# Antibody variants against UPF0250 protein HI_0028

The target is UPF0250 protein HI_0028 from Pasteurellaceae: MTIENDYAKLKELMEFPAKMTFKVAGINREGLAQDLIQVVQKYIKGDYIPKEKRSSKGTYNSVSIDIIAENFDQVETLYKELAKVEGVKMVI

The starting antibody Fv, with VH and VL each numbered sequentially, is: VH: QVQLVQSGAEVKKPGASVKVSCKASGYTFTGVIMHWVRQAPGQGLEWMGRIDSDSGGTKYAPRLQDRVTMTRDTSTSTVYMELSSLRSEDTAVYYCARRTNLDSAYWGQGTTVTVSS VL: DVVMTQSPLSLPVTLGQPASISCKSSQSLYFGALGQLLNWFQQRPGQSPRRLIYEGTNRVSGVPDRFSGSGSGTDFTLKISRVEAEDVGVYYCMQRVELPSTFGQGTRLEIK

Computed backbone of the complex, before any changes:
Amino acid sequence: MTIENDYAKLKELMEFPAKMTFKVAGINREGLAQDLIQVVQKYIKGDYIPKEKRSSKGTYNSVSIDIIAENFDQVETLYKELAKVEGVKMVI
Amino acid sequence: QVQLVQSGAEVKKPGASVKVSCKASGYTFTGVIMHWVRQAPGQGLEWMGRIDSDSGGTKYAPRLQDRVTMTRDTSTSTVYMELSSLRSEDTAVYYCARRTNLDSAYWGQGTTVTVSS
Amino acid sequence: DVVMTQSPLSLPVTLGQPASISCKSSQSLYFGALGQLLNWFQQRPGQSPRRLIYEGTNRVSGVPDRFSGSGSGTDFTLKISRVEAEDVGVYYCMQRVELPSTFGQGTRLEIK
């Protein structure tokens, strides 16, 4: 599922304030989760406990962050800005 | 505290129209999707449609889309549901409801619409 | 339209005993970042419905902790750990993954 194909449906389905989960796939590097949390904190203040899961070969990491969004602009900004973090391959 | 207050009960004849209001208080009206749900006597719940309070954009249940119109007045924090060409099977309690993932869903008190000859 | 099927349709329960209500959908209610788009509602006699559970498992603020939701995909369950007199009413599941949103038929809970 690509973000472009689901963006219109995601916007259609969301009613705010909304709890949602960002799943970020990236390279397995030190500080990935912390860098992602810093991005989230910049736009939505909160206490975040990321959930991490490594690929079977250990090359990649998946980081899940639960957020509470107040509007769609926050969701859109986070998709864009999380994708810019070093080592990120996909934000879903 | 959030409240949704609906207009009073209506008695209508077949073929008439009804317009039910739902006034919101206790929160900002913007950014809110308002839903309408009805319940015929002794029956379950039927979703009728929704309106975006910001844009005025609407989505209607296909069964009703040719007879239902939803509008809003941002200056009074009020949404309206109008159902035309009324039939006896439109006899029901009509509810407005606000839904979020976090808050309790807020429902209006219901508006009884009776369609009889 | 997504069909929502509840069971049982009538549920007599002894005060203080648990109750369990099943809801099955004709398609998955999962939508990625939003989770399971399934709500549970309670309608007490003569009252407006109120939401108990959102996204399959999340209890709405102010709902007693004896209510819990579970399940995923197409199979969902509402449980009441100890039924109280105030729990009498009709319980509905609802999907919001596709329009029109659709409800189950309702489960009438009553004290026997």

All structures here are modeled, and their effects on binding are estimates that no experiment has tested.

## CDR-H3, CDR-L3 and CDR-H2

The first variant changes VH Asn101 to Leu and VL Arg96 to Trp. The asparagine rests against target Ala18, and the arginine hydrogen-bonds to the backbone of target Leu13. If we introduce both, we see predicted binding hold about steady, so the starting design remains the current lead. Leucine still meets Ala18, while tryptophan lies against Leu13, perhaps repaying the lost hydrogen bond with nonpolar contact.

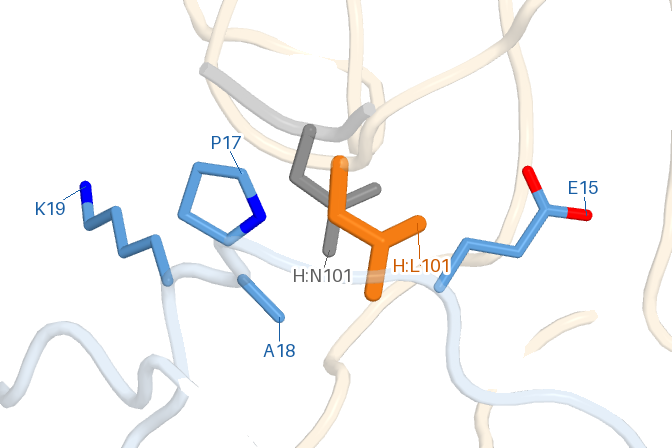
VH Asn101 (gray) to Leu (orange), with target Glu15, Pro17, Ala18 and Lys19 in blue. These views use one predicted model apiece and draw its polar contacts as dashes; the text goes by what most predictions agree on, which may be fewer bonds.

Next comes VH Arg50 to Glu, replacing a hydrogen-bond donor to the backbone of target Glu12. What this does to predicted binding is weaken it. The model finds no reliable pose, but glutamate cannot donate that bond, and target Glu12 and Glu15 probably repel it.

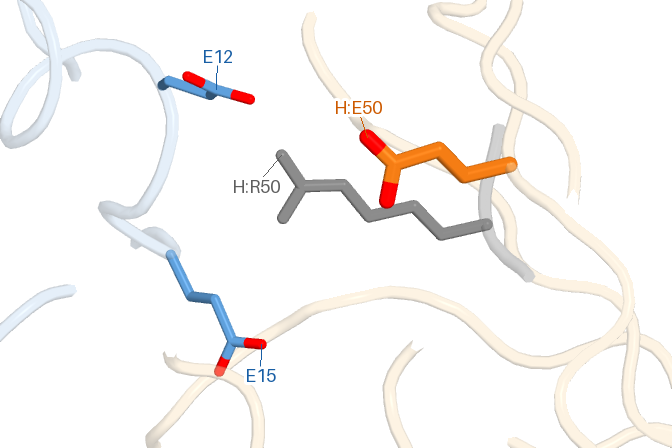
VH Arg50 to Glu, with target Glu12 and Glu15.

## Around CDR-L1

We now pair VL Ala33 to Thr with VL Leu37 to Val. The alanine shares a backbone hydrogen bond with target Thr21, and the leucine grazes target Leu13. By the model's reckoning, this variant is a weaker binder than the current lead. Its placement is uncertain, so contacts cannot tell us which substitution is responsible.

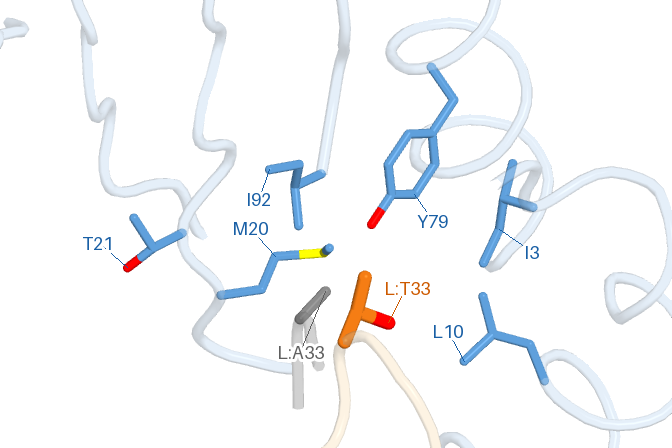
VL Ala33 to Thr, with target Leu10, Met20, Thr21 and Tyr79.

VL Leu34 to Val and VL Glu98 to Asp shorten two side chains. The leucine nestles among target Leu10, Leu13 and Met14, and the glutamate forms a salt bridge with target Lys9. If we introduce the pair, we see looser predicted binding. No dependable structure emerges, though either shorter residue may fail to reach its partners.

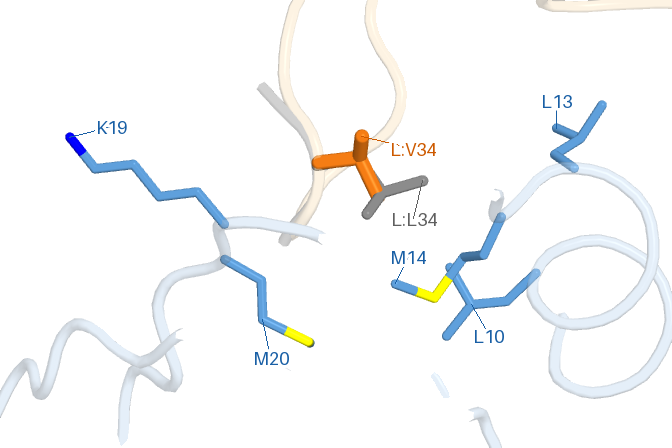
VL Leu34 to Val, with target Leu10, Leu13 and Met14.

VL Gly32 to Ile changes a residue with no consistent target contact. What it does to modeled binding is strengthen it, and this variant becomes the current lead. Isoleucine meets target Ile92, and VL Leu37 settles against target Leu13. The gain likely comes from burying hydrophobic surface beyond glycine's reach.

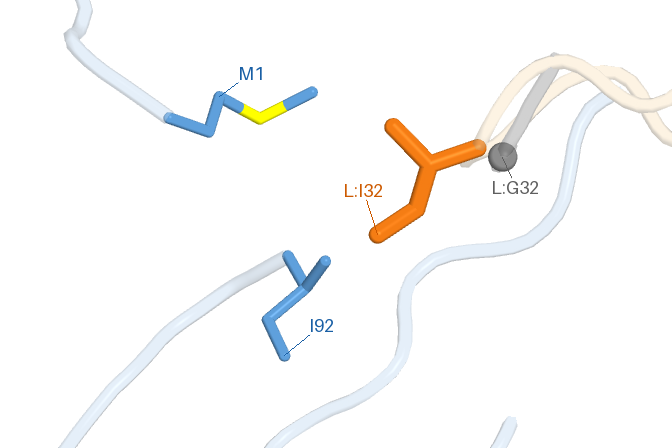
VL Gly32 to Ile, with target Met1 and Ile92.

On that background, VL Ala33 to Leu comes with VL Glu98 to Gly, altering the backbone partner of target Thr21 and the charged partner of target Lys9. The model rates this variant far weaker than the current lead and cannot place it reliably. Crowding by leucine, a lost salt bridge or glycine's flexibility could each contribute.

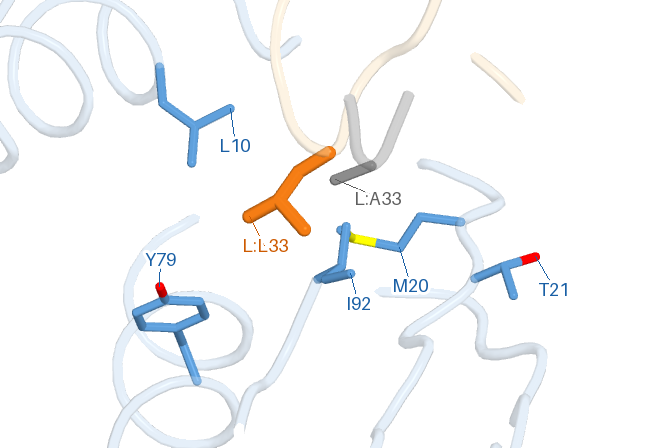
VL Ala33 to Leu, with target Leu10, Met20, Thr21 and Tyr79.

VL Ala33 to Met changes only the partner of target Thr21. If we introduce it, we see looser computed binding. Methionine reaches target Leu10, Met20, Phe22, Tyr79 and Ile92, and VH gains polar contacts, while VL Leu37 leaves target Leu13. These mostly added contacts do not explain the decline.

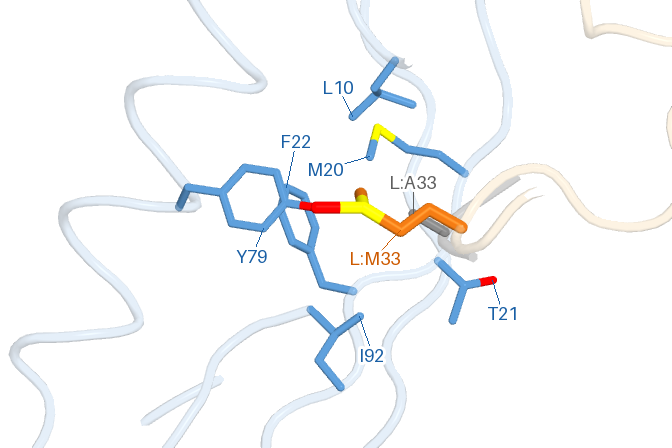
VL Ala33 to Met, with target Leu10, Met20, Phe22, Tyr79 and Ile92.

VL Ala33 to Gln replaces the same backbone-bonded alanine. Its predicted effect is to strengthen binding, so it joins VL Ile32 in the current lead. Glutamine keeps the bond to target Thr21, fits against Leu10, Met20 and Ile92, and hydrogen-bonds to Tyr79. Alongside, VL Ile32 reaches target Lys23 and VL Leu34 reaches target Met20. Since methionine is similar in length, the polar tip probably makes the difference.

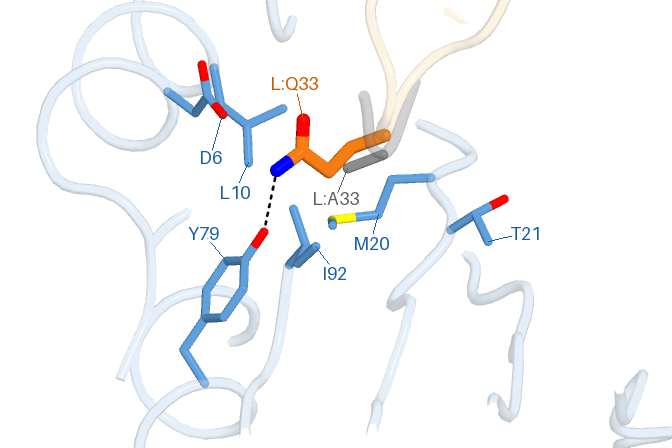
VL Ala33 to Gln, with target Leu10, Met20, Thr21, Tyr79 and Ile92.

VL Phe31 to Ile replaces a ring lying across Lys9, Leu10 and Leu13 of the target helix. By the model's reckoning, the variant binds far more weakly than the current lead. Isoleucine touches only Leu13, VL Ile32 and Gln33 lose some packing, and VH Arg50 loses a salt bridge to target Glu15. The broad ring seems both to cover the helix and to brace its own loop.

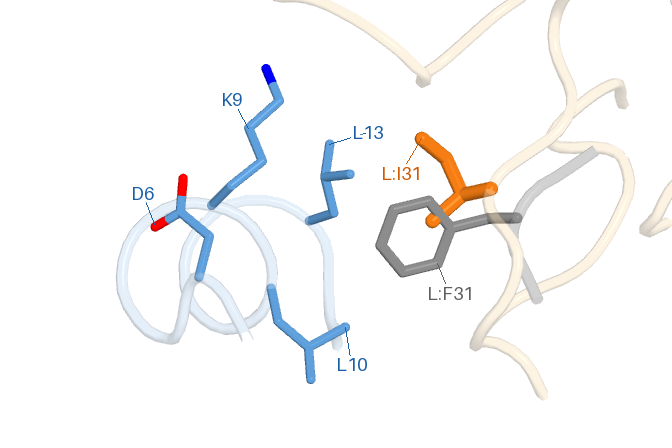
VL Phe31 to Ile, with target Lys9, Leu10 and Leu13.

## Around CDR-H3

Consider VH Val32 to His together with VH Arg99 to Leu. The valine has no lasting target contact, while the arginine lies against target Glu15 and forms a salt bridge with it. If we introduce both, we see tighter predicted binding, and both enter the current lead.

Histidine hydrogen-bonds to the backbone of target Phe16. Leucine only brushes Glu15, but VL Arg96 takes over the salt bridge, giving up its bond to target Leu13. VH Asn101 also gains a backbone bond with target Lys19. This rearranged polar network may explain the gain, though neither substitution can be credited alone.

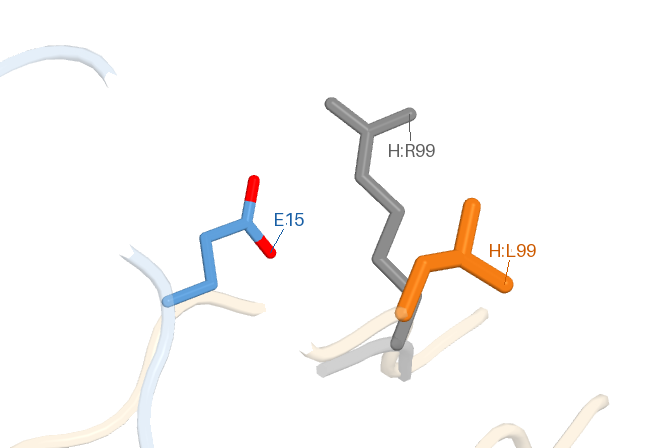
VH Arg99 to Leu, with target Glu15.

VH Asn101 to Ile alters a residue that now hydrogen-bonds to the backbones of target Glu15 and Lys19 and rests on Ala18. What this does to computed binding is weaken it. Only the Ala18 contact survives. Isoleucine lacks the side-chain amide, and its branching may also disturb the backbone pairing.

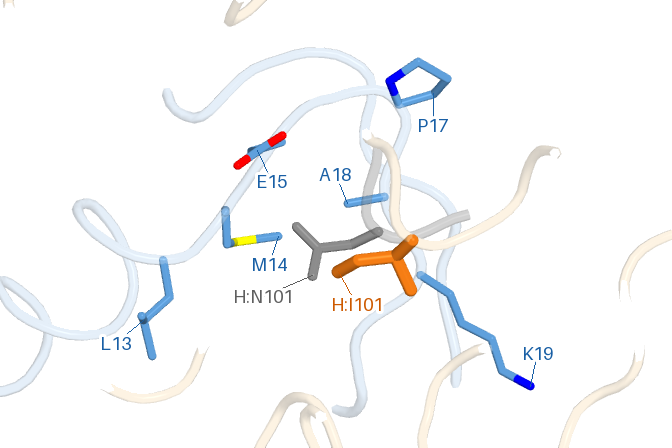
VH Asn101 to Ile, with target Glu15, Ala18 and Lys19.

Another variant combines VH Leu102 to Asp with VL Tyr30 to Trp. The leucine sits against target Pro17 and Ile68, and the tyrosine skims target Lys23. The model judges it a weaker binder than the current lead. Aspartate retains only Pro17, and tryptophan finds no stable partner. A charge beside a nonpolar patch may be costly, but the two effects cannot be separated.

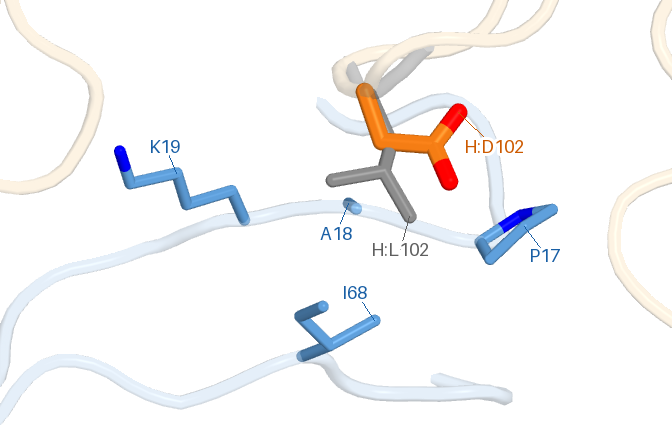
VH Leu102 to Asp, with target Pro17 and Ile68.

VH Asn101 to Arg returns to the residue bridging target Glu15 and Lys19. If we introduce it, predicted binding becomes much looser. Arginine still bonds to both backbones and touches Ala18, but its own backbone no longer pairs with Lys19. Meanwhile VL Gln33 loses target Met20 and Thr21, and VL Ile32 loses target Lys23. Accommodating the long side chain seems to unsettle CDR-L1.

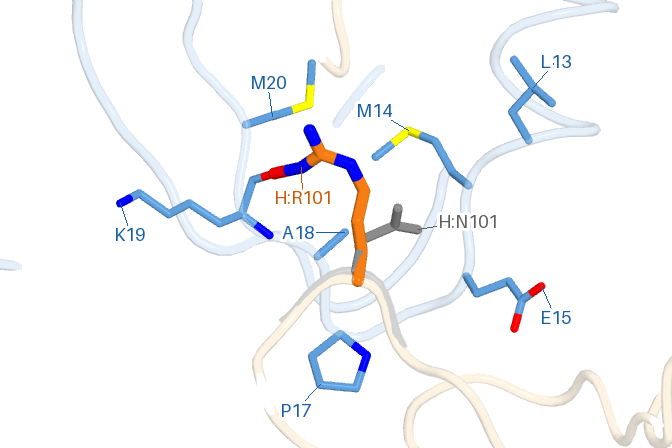
VH Asn101 to Arg, with target Glu15, Ala18, Lys19 and Met20.

VH Asn101 to Tyr puts a ring at that same bridging position. What it does in the model is weaken binding. Tyrosine lies on target Pro17 without the old hydrogen bonds. VH Thr100 loses target Phe16 and Pro17, while VH Leu102 trades target Ile68 for Ala18 and a backbone bond with Pro17. The ring's bulk probably shifts the loop.

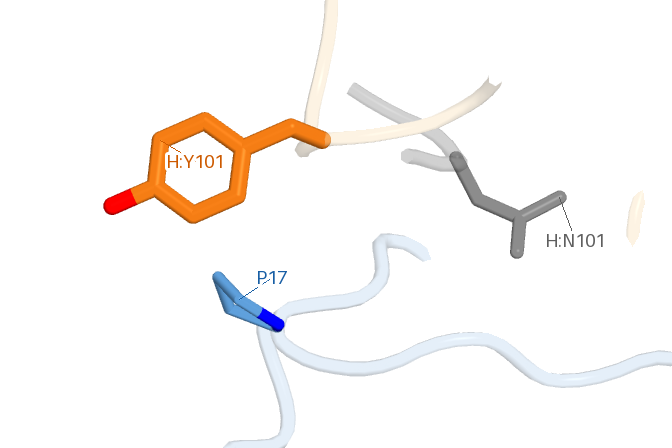
VH Asn101 to Tyr, with target Pro17 and the previous binder overlaid on the new pose.

VH Leu102 to Ser puts a small polar residue at the contact with target Pro17 and Ile68. By the model's reckoning, this variant is about as good a binder as the current lead, which stays unchanged. Serine hydrogen-bonds to the Pro17 backbone, and VL Leu37 regains target Leu13, plausibly offsetting the lost packing.

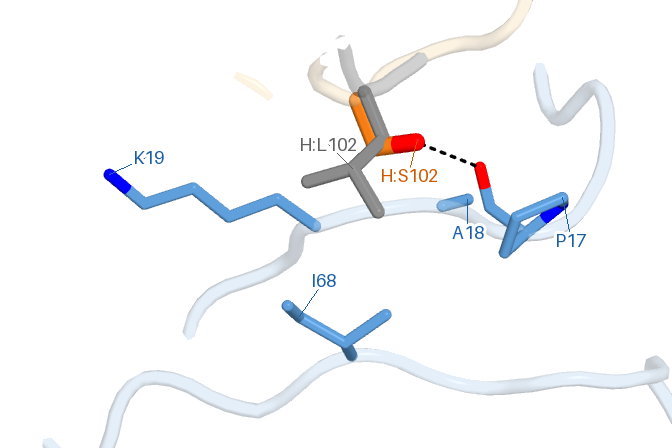
VH Leu102 to Ser, with target Pro17 and Ile68.

## CDR-L3 beside the target helix

VL Leu99 to Thr changes a side chain that leans on target Glu12. If we introduce it, modeled binding stays roughly steady, and we keep the current lead. Threonine scarcely reaches Glu12, but VH Lys59 now meets that residue and VL Leu37 meets target Leu13, which may compensate.

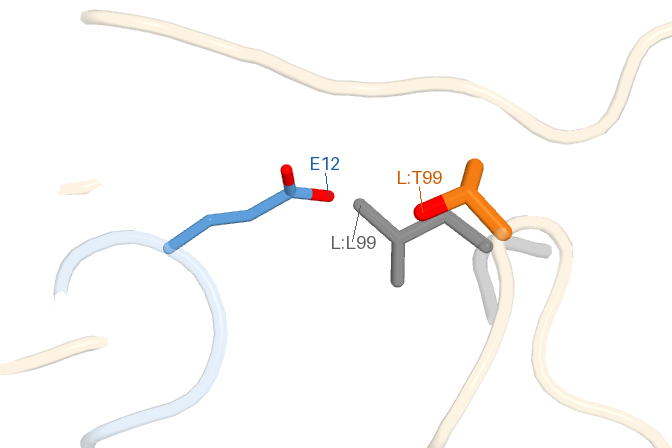
VL Leu99 to Thr, with target Glu12.

VL Leu99 to Pro replaces the same neighbor of target Glu12. What it does to predicted binding is leave it about as is, and the current lead stands. Proline only grazes target Lys9 and Glu12, suggesting that close packing here contributes little.

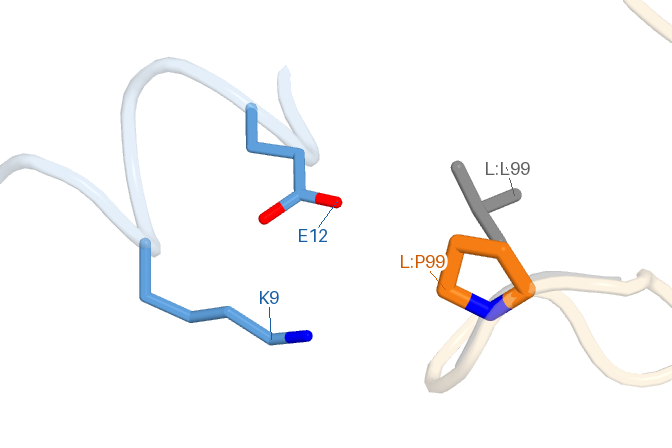
VL Leu99 to Pro, with target Lys9 and Glu12.

## The whole interface

The best design carries VL Gly32 to Ile, VL Ala33 to Gln, VH Val32 to His and VH Arg99 to Leu, and is predicted to bind far better than the start: VH: QVQLVQSGAEVKKPGASVKVSCKASGYTFTGHIMHWVRQAPGQGLEWMGRIDSDSGGTKYAPRLQDRVTMTRDTSTSTVYMELSSLRSEDTAVYYCARLTNLDSAYWGQGTTVTVSS VL: DVVMTQSPLSLPVTLGQPASISCKSSQSLYFIQLGQLLNWFQQRPGQSPRRLIYEGTNRVSGVPDRFSGSGSGTDFTLKISRVEAEDVGVYYCMQRVELPSTFGQGTRLEIK

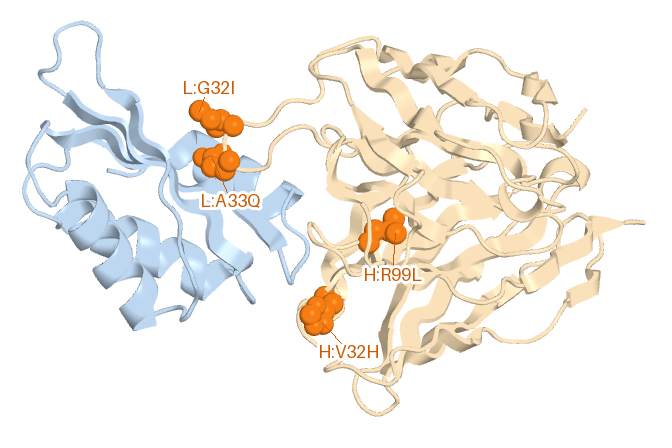
The final complex, with the target pale blue, the binder pale orange and the substituted side chains as orange spheres.

The predictions favor a CDR-L1 that covers the target's hydrophobic surface: an aromatic ring at VL 31 and leucine at VL 34 against target Leu10 and Leu13, and a nonpolar side chain at VL 32 against target Ile92. At VL 33 they prefer glutamine, which both packs and hydrogen-bonds to target Tyr79, over hydrophobic bulk alone.

Around target Glu15 they favor positive partners, here VH Arg50 and VL Arg96, and disfavor an acid at VH 50. The target backbone from Glu15 to Lys19 is best served by hydrogen bonds from a compact asparagine at VH 101 and from histidine at VH 32, the latter tested only together with VH Leu99. Once that network forms, bulky or hydrophobic residues at VH 101 are best avoided. There is more predicted freedom at VH 102, which accepts leucine or serine, and at VL 99, which accepts leucine, threonine or proline.